# Mutating a minibinder against a phage integrase domain

The binder covered a patch of helix and loop on a phage integrase central domain-containing protein from Moraxella caprae. On this surface, isoleucine and tyrosine side chains lay among lysines, an arginine and a few acidic residues. The binder, 67 residues long, met it with two helices.

Target sequence: MDPLENRDAQKQNELIKRANTLNHFIDEWQTIQHAKNLAPDTYRKQNDNTARIRKSLGHLQITDISPATIIEFVNDIQKTRIYKGIEVKGVLKSILQIAVSRRIINHNPASDLTGTYT

Starting binder: QSESDFEQSEKEAQKEAIVISRSARQLNKAFAILRNSGSPESRREAREALTDFYEDFTDMVSDLRSQ

Folding the sequences together gives this model.
Amino acid sequence: MDPLENRDAQKQNELIKRANTLNHFIDEWQTIQHAKNLAPDTYRKQNDNTARIRKSLGHLQITDISPATIIEFVNDIQKTRIYKGIEVKGVLKSILQIAVSRRIINHNPASDLTGTYT
Amino acid sequence: QSESDFEQSEKEAQKEAIVISRSARQLNKAFAILRNSGSPESRREAREALTDFYEDFTDMVSDLRSQ
Repeated sequence: MDPLENRDAQKQNELIKRANTLNHFIDEWQTIQHAKNLAPDTYRKQNDNTARIRKSLGHLQITDISPATIIEFVNDIQKTRIYKGIEVKGVLKSILQIAVSRRIINHNPASDLTGTYT
Repeated sequence: QSESDFEQSEKEAQKEAIVISRSARQLNKAFAILRNSGSPESRREAREALTDFYEDFTDMVSDLRSQ
């Protein structure tokens, strides 16, 4: 393989990996939310919810996010904030639905979770 | 309101009460420790628990208002 062609393939693979991180789908979700002209307090809460998701899960490939991953993440929040965990789970489910809609994954791993407060 | 709608509304109210009760339990636990010890650590814990409860409660009220 020509070294220049190998460098182009490596750059394309890196771009595909960034496009399929949870952070990318969080960005897309936020763009959709900003178009809705929601109340300022709603945006402030959404910013807190997405920040929690980014910190813990944002770097992951969308295909690596399992129900067990989500349960552990939400349970950690719910040690001190029961309702915040419910909110964050709902936002995460909505973000993952974008990946389902784009057929990056076939099933939303946040659907019908057990072991978290609802 | 049909019987099915009434039953669903009652279950949803029970879920909300459970969420509030569990948040309040965490607060009550921290304040029980504060009453028994009075230490600087127990004061910080109680303050954090109160903040956590307040933020959960205000988030819940805010979400209901935005619907």

All structures and binding effects described here were predicted by computation, and none was measured in a laboratory. Each step mutated the incumbent, the best design up to that point, and was compared with it.

## 1. Arg22Ile

Arg22, in the binder's first helix, lay against the target's Ile82 and Tyr117. The Arg22Ile change decreased predicted affinity and was not kept. Isoleucine still touched Ile82 but no longer Tyr117, probably because it was too short. The binder also lost a hydrogen bond from Gln26 to the backbone of target Lys79 and a salt bridge from Asp59 to target Lys84.

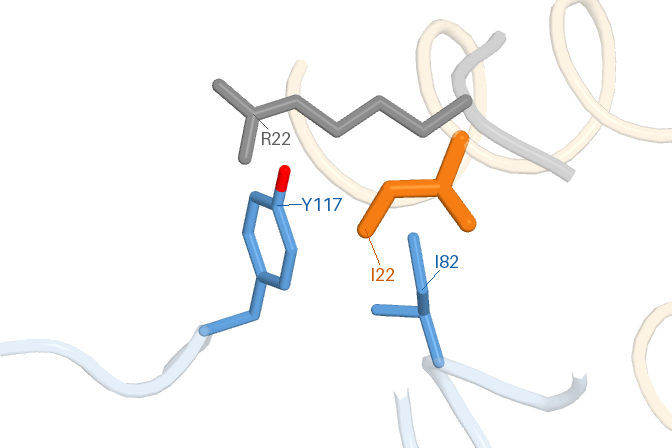
Arg22Ile near target Ile82 and Tyr117, with the old side chain in gray, the new one in orange and target residues in blue. Throughout, dashed lines are the polar contacts of just the one model drawn; the description keeps to bonds found in a majority of the models.

## 2. Arg22Val

The same arginine, spanning target Ile82 and Tyr117, was replaced by valine. With Arg22Val applied, predicted binding went down, and arginine stayed. Valine likewise reached only Ile82, and binder Val19 lost touch with target Tyr83. Both results suggested that a short hydrophobic group could not replace arginine's reach.

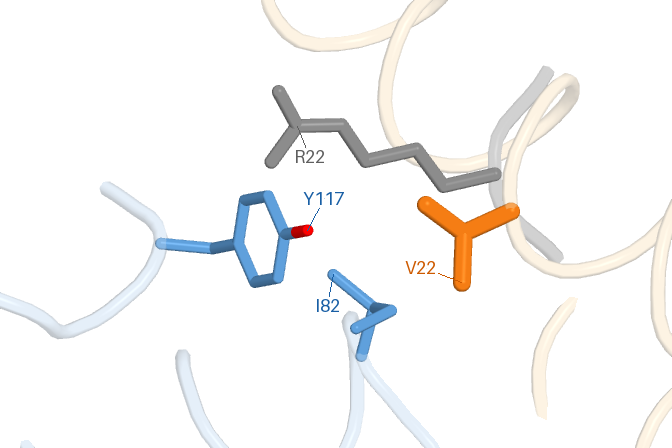
Arg22Val with target Ile82 and Tyr117.

## 3. Ser62Lys

Ser62, in the binder's second helix, hydrogen-bonded to target Asp41 and Lys45. Ser62Lys produced looser modelled binding than the incumbent and was dropped. The lysine formed a salt bridge with Asp41 but gave up the serine's hydrogen bonds. A long, positive side chain may have been a poor neighbor for target Lys45.

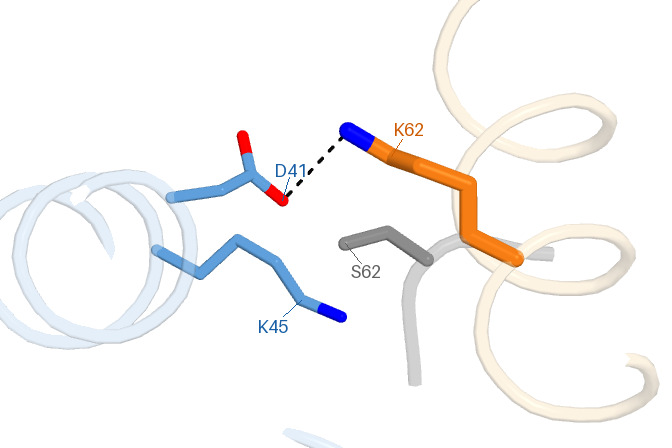
Ser62Lys with target Asp41 and Lys45.

## 4. Gln26Ile

Gln26, in the binder's first helix, hydrogen-bonded to the backbone of target Lys79. The Gln26Ile variant's predicted affinity was higher, and it became the incumbent.

Isoleucine settled against target Thr80 and Ile82, and binder Asp52 gained a hydrogen bond to Thr80. Meanwhile the binder's Asp59 lost its salt bridge to target Lys84, and its Ser62 lost the bonds to target Asp41 and Lys45. Burying nonpolar surface against Ile82 and Thr80 apparently outweighed these polar losses.

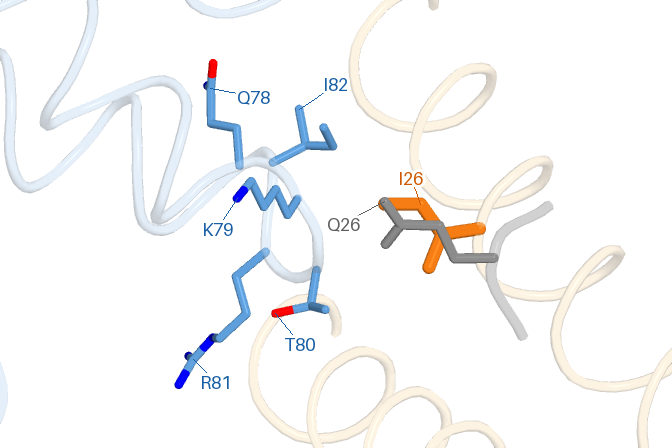
Gln26Ile with the target stretch from Gln78 to Ile82.

## 5. Ser66Lys

Ser66, near the binder's C terminus, had no stable contact with the target. Under Ser66Lys, the predicted interaction was essentially unaffected, and the incumbent stood. The new charge came close to target Lys45, but a flexible side chain at the end of a helix could presumably escape much of the repulsion.

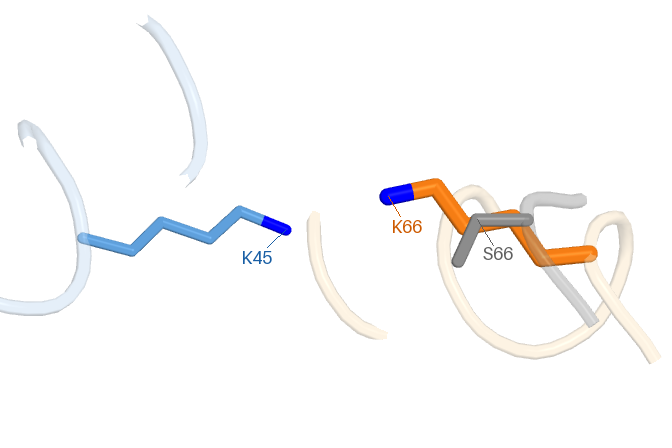
Ser66Lys with target Lys45.

## 6. Arg22Phe

In the incumbent, binder Arg22 touched target Ile82, Tyr117 and Thr118. The Arg22Phe change sharply decreased predicted affinity and was rejected.

The ring found no lasting contact. Binder Val19 came away from target Ile82, and Ile26 from Thr80 and Ile82, although binder Asp59 and Ser62 regained polar bonds to target Lys84 and Lys45, respectively. The rigid ring seemingly dislodged the first helix from a site that suited a long, flexible side chain.

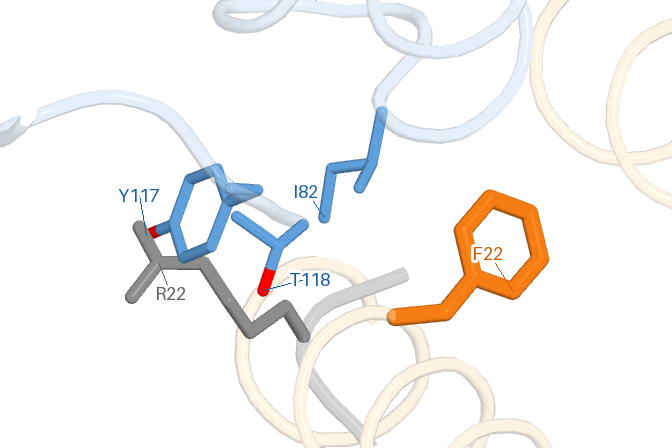
Arg22Phe with target Ile82, Tyr117 and Thr118.

## 7. Met60Ala

Met60, in the binder's second helix, rested against target Tyr83. With Met60Ala applied, predicted binding fell steeply, and methionine was retained. The variant could not be placed on the target with confidence, so its contacts were unknown. Alanine probably removed a hydrophobic support for the tyrosine ring.

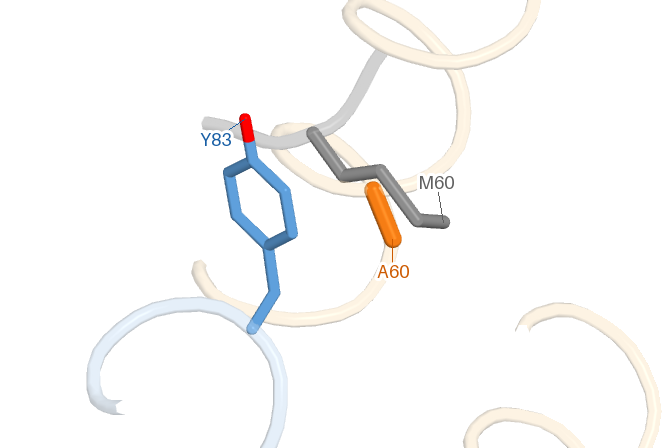
Met60Ala with target Tyr83.

## 8. Ser62Gly

Binder Ser62 only grazed target Lys45 in the incumbent. Ser62Gly produced roughly equivalent modelled binding and was not adopted. Glycine made no persistent contact, which suggested that the serine contributed little in this design.

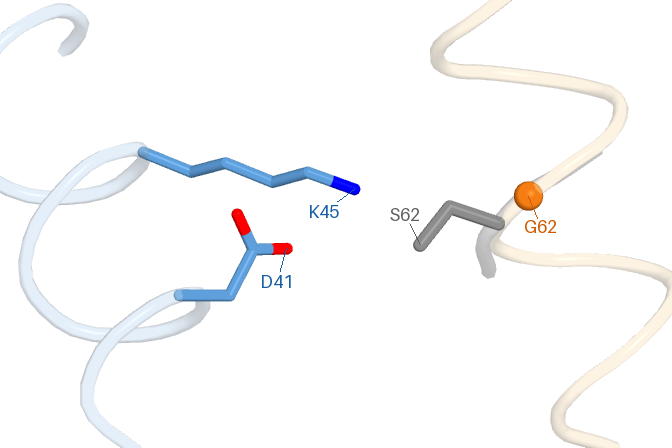
Ser62Gly with target Asp41 and Lys45.

## 9. Asp52Ala

Asp52, in the binder's second helix, hydrogen-bonded to target Thr80 and touched both Thr80 and Arg81. The Asp52Ala variant's predicted affinity was about the same, leaving the incumbent in place. Alanine kept only the Arg81 contact, while binder Ser62 gained a hydrogen bond to target Lys45. The Thr80 bond thus appeared dispensable and was unlikely to explain the gain in step 4.

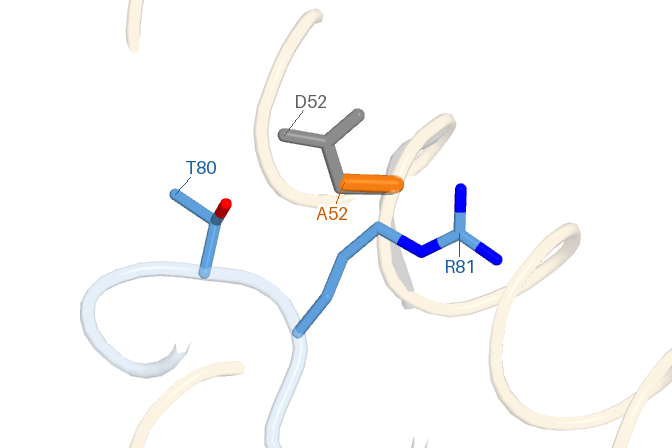
Asp52Ala with target Thr80 and Arg81.

## 10. Leu50Val

Leu50, also in the binder's second helix, did not engage the target. Under Leu50Val, the computed interaction was largely unaffected, and leucine stayed. Valine also lay outside the interface, where the smaller side chain seemed to be tolerated.

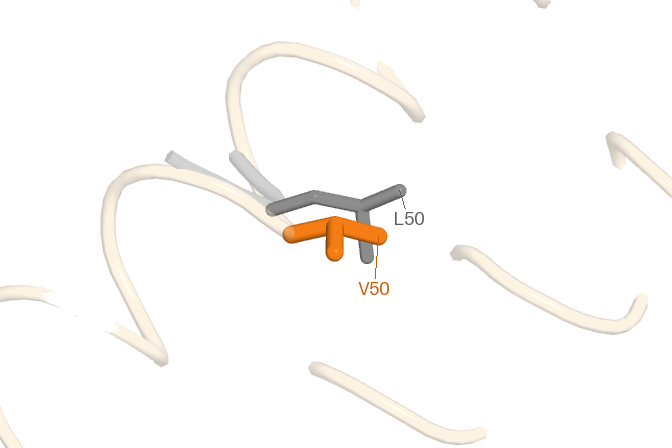
Leu50Val, with no target residue near enough to be drawn.

## 11. Ile26Trp

Binder Ile26 sat against target Thr80 and Ile82. The Ile26Trp change greatly decreased predicted affinity and was discarded. Tryptophan touched Ile82 but not Thr80, and binder Asp52 lost its hydrogen bond to that threonine. The site evidently favored a compact hydrophobic group, with the indole probably too bulky to seat well.

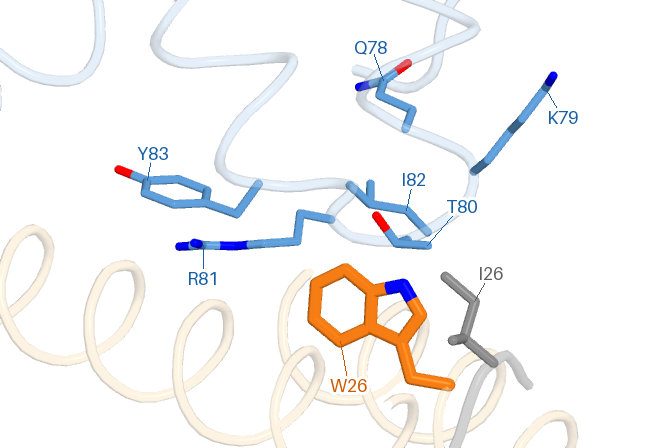
Ile26Trp with the target stretch from Gln78 to Tyr83.

## 12. Asp63Ala

Asp63, in the binder's second helix, formed a salt bridge with target Lys45 and both touched and hydrogen-bonded to Tyr83, while lying near the like charge of Glu87. With Asp63Ala applied, predicted binding dropped sharply, and aspartate was kept.

Alanine still touched Tyr83 but made neither polar bond, and binder Asp52 lost its hydrogen bond to target Thr80. The carboxylate's bonds were apparently worth much more than any relief from repulsion by Glu87.

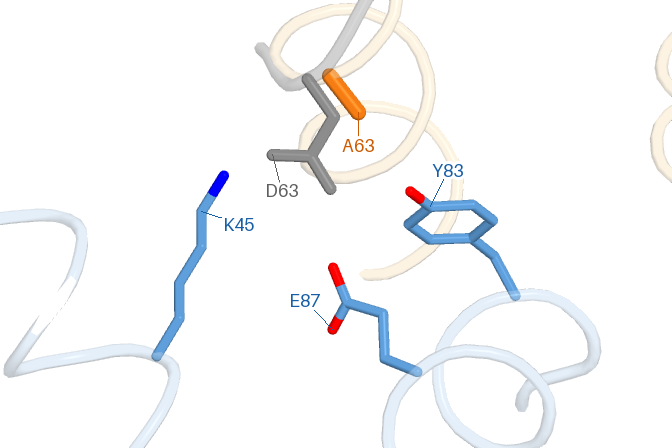
Asp63Ala with target Lys45, Tyr83 and Glu87.

## 13. Lys15Leu

Lys15, in the binder's first helix, had no sustained contact with the target. Lys15Leu produced much looser modelled binding than the incumbent and was rejected. Leucine made no lasting contact either, but binder Val19 lost target Ile82 and binder Asp52 lost its bond to target Thr80. The helices may have shifted, though the contacts did not explain so large an effect.

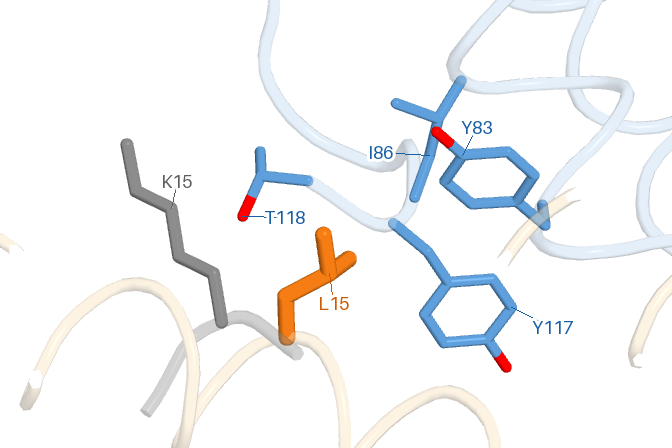
Lys15Leu with target Tyr83, Ile86, Tyr117 and Thr118.

## 14. Ser62Thr

Binder Ser62, in marginal contact with target Lys45, was replaced by threonine. The Ser62Thr variant's predicted affinity was about the same, and the incumbent remained. Threonine also just brushed Lys45. Together with the glycine and lysine variants, this suggested a position that accepted small residues more readily than a long, positive one.

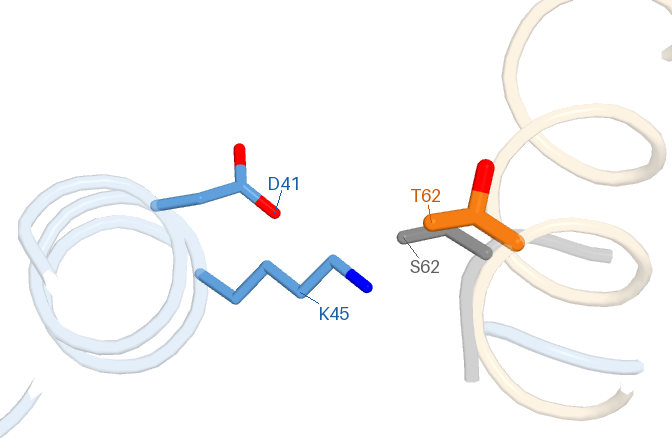
Ser62Thr with target Asp41 and Lys45.

## 15. Asp63Met

Methionine replaced binder Asp63, which bonded to target Lys45 and Tyr83 close to Glu87. Under Asp63Met, the predicted interaction was strongly disfavored, and the mutation was dropped. No reliable binding position emerged. Neither methionine nor alanine could supply the aspartate's charge, which pointed to a need for polar bonding here rather than nonpolar bulk.

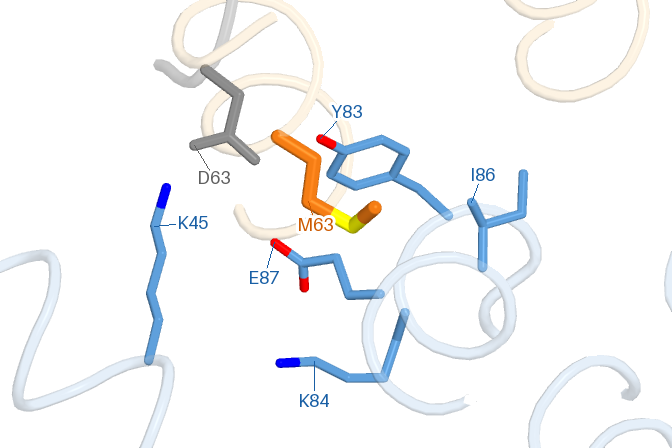
Asp63Met laid onto the incumbent's pose, with target Lys45, Tyr83, Lys84, Ile86 and Glu87.

## 16. Glu55Asp

Glu55, in the binder's second helix, formed a salt bridge with target Arg81. The Glu55Asp change did not appreciably alter predicted affinity and was not carried forward. The shorter acid scarcely reached Arg81. Its bridge may have been expendable because binder Asp56 also paired with that arginine.

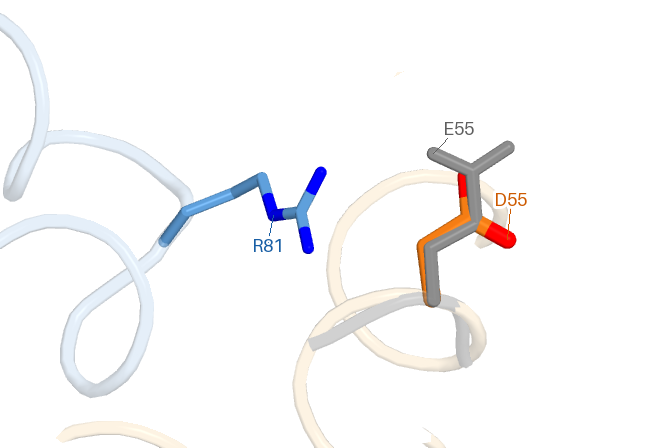
Glu55Asp with target Arg81.

## 17. Asp56Glu

Binder Asp56 lay against target Arg81 and Tyr83, formed a salt bridge with Arg81, and hydrogen-bonded to the backbone of Ile82, Tyr83 and Lys84. With Asp56Glu applied, predicted binding fell steeply, and aspartate stayed.

The variant's placement was too uncertain for contacts to be assigned. Since the charge was unchanged, length was the likely cause. Backbone groups cannot adjust as side chains can, and an extra methylene would push the carboxylate out of register with them.

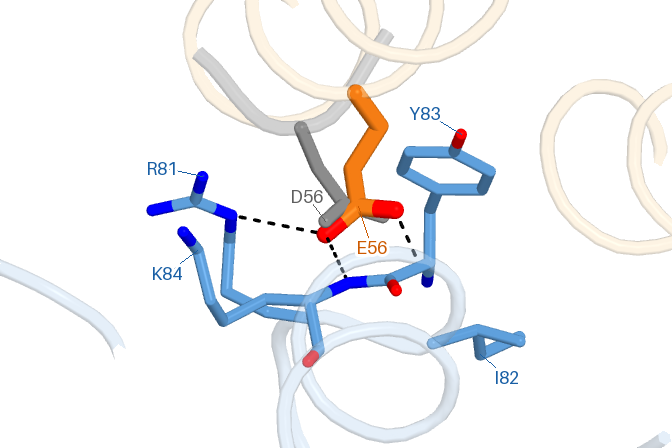
Asp56Glu with target Arg81, Ile82, Tyr83 and Lys84.

## 18. Asp5Gly

Asp5, near the binder's N terminus, made no stable contact with the target. Asp5Gly produced roughly equivalent modelled binding and was not adopted. Glycine also stayed clear of the target, and any loosening of this distant helix end seemed to matter little.

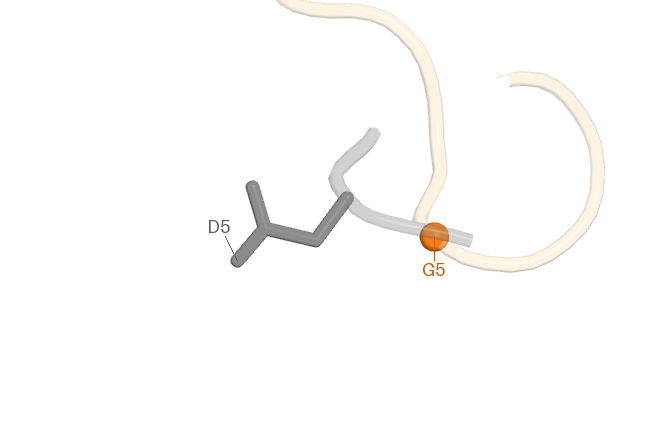
Asp5Gly, with no target residue near enough to be drawn.

## 19. Glu45Lys

Glu45, in the binder's second helix, had no steady partner on the target. The Glu45Lys variant's predicted affinity was higher, and it became the incumbent.

The new lysine did not engage the target either. Elsewhere, binder Asp59 regained its salt bridge with target Lys84, binder Ser62 its hydrogen bond to target Asp41, and binder Asp52 lost contact with target Thr80. The charge reversal may have acted indirectly, but the contacts did not establish how, since the Lys84 bridge had also returned with the unfavorable Arg22Phe.

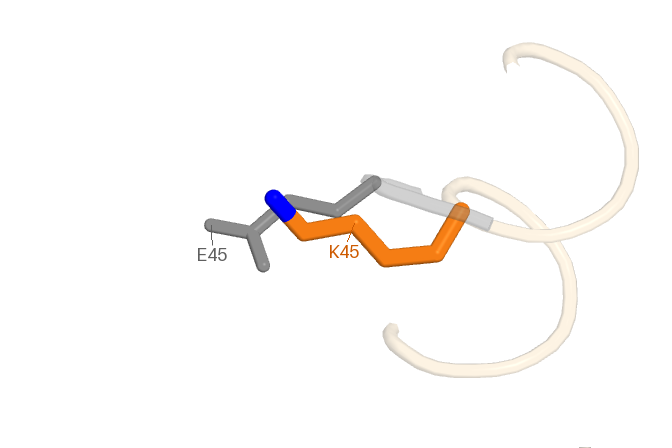
Glu45Lys in the binder, with no target residue near enough to be drawn.

## The resulting design

The best design overall carried Gln26Ile+Glu45Lys. It was predicted to bind far better than the starting design, and its interface was modelled with confidence.

Final binder: QSESDFEQSEKEAQKEAIVISRSARILNKAFAILRNSGSPESRRKAREALTDFYEDFTDMVSDLRSQ

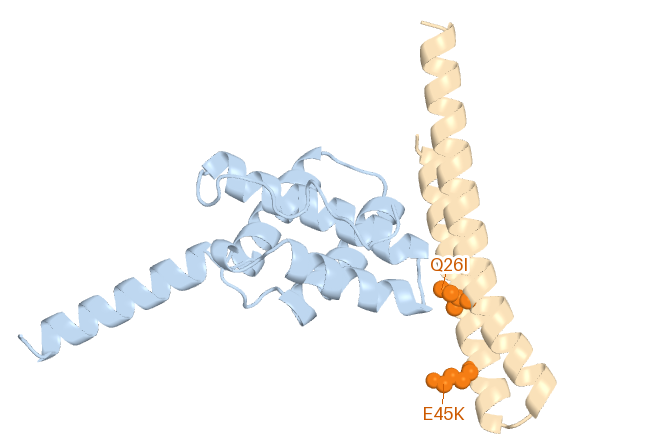
The final complex, with the target in pale blue, the binder in pale orange and the side chains that differ from the start as orange spheres.

## What the target wants from a binder

The predictions favored a binder built around the target stretch from Thr80 to Lys84. On the binder's second helix, they favored aspartate at 56 to meet the target backbone and Arg81, methionine at 60 against target Tyr83, and aspartate at 63 to bond with target Lys45 and Tyr83. On the first helix, they favored a compact hydrophobic isoleucine at 26 against target Thr80 and Ile82, and a long, flexible arginine at 22 reaching Ile82 and Tyr117. Binder Val19 and Asp59 also lay in the interface but were never mutated.

Lysine was preferred at binder positions 15 and 45, for reasons that remained unclear. Binder positions 5, 50, 52, 55 and 66 tolerated the substitutions tried, and 62 tolerated small residues.

The changes to avoid, according to the predictions, were aromatic rings at binder positions 22 and 26, short branched residues at 22, a longer acid at 56, truncation at 60, a lysine at 62 and nonpolar replacements at 63.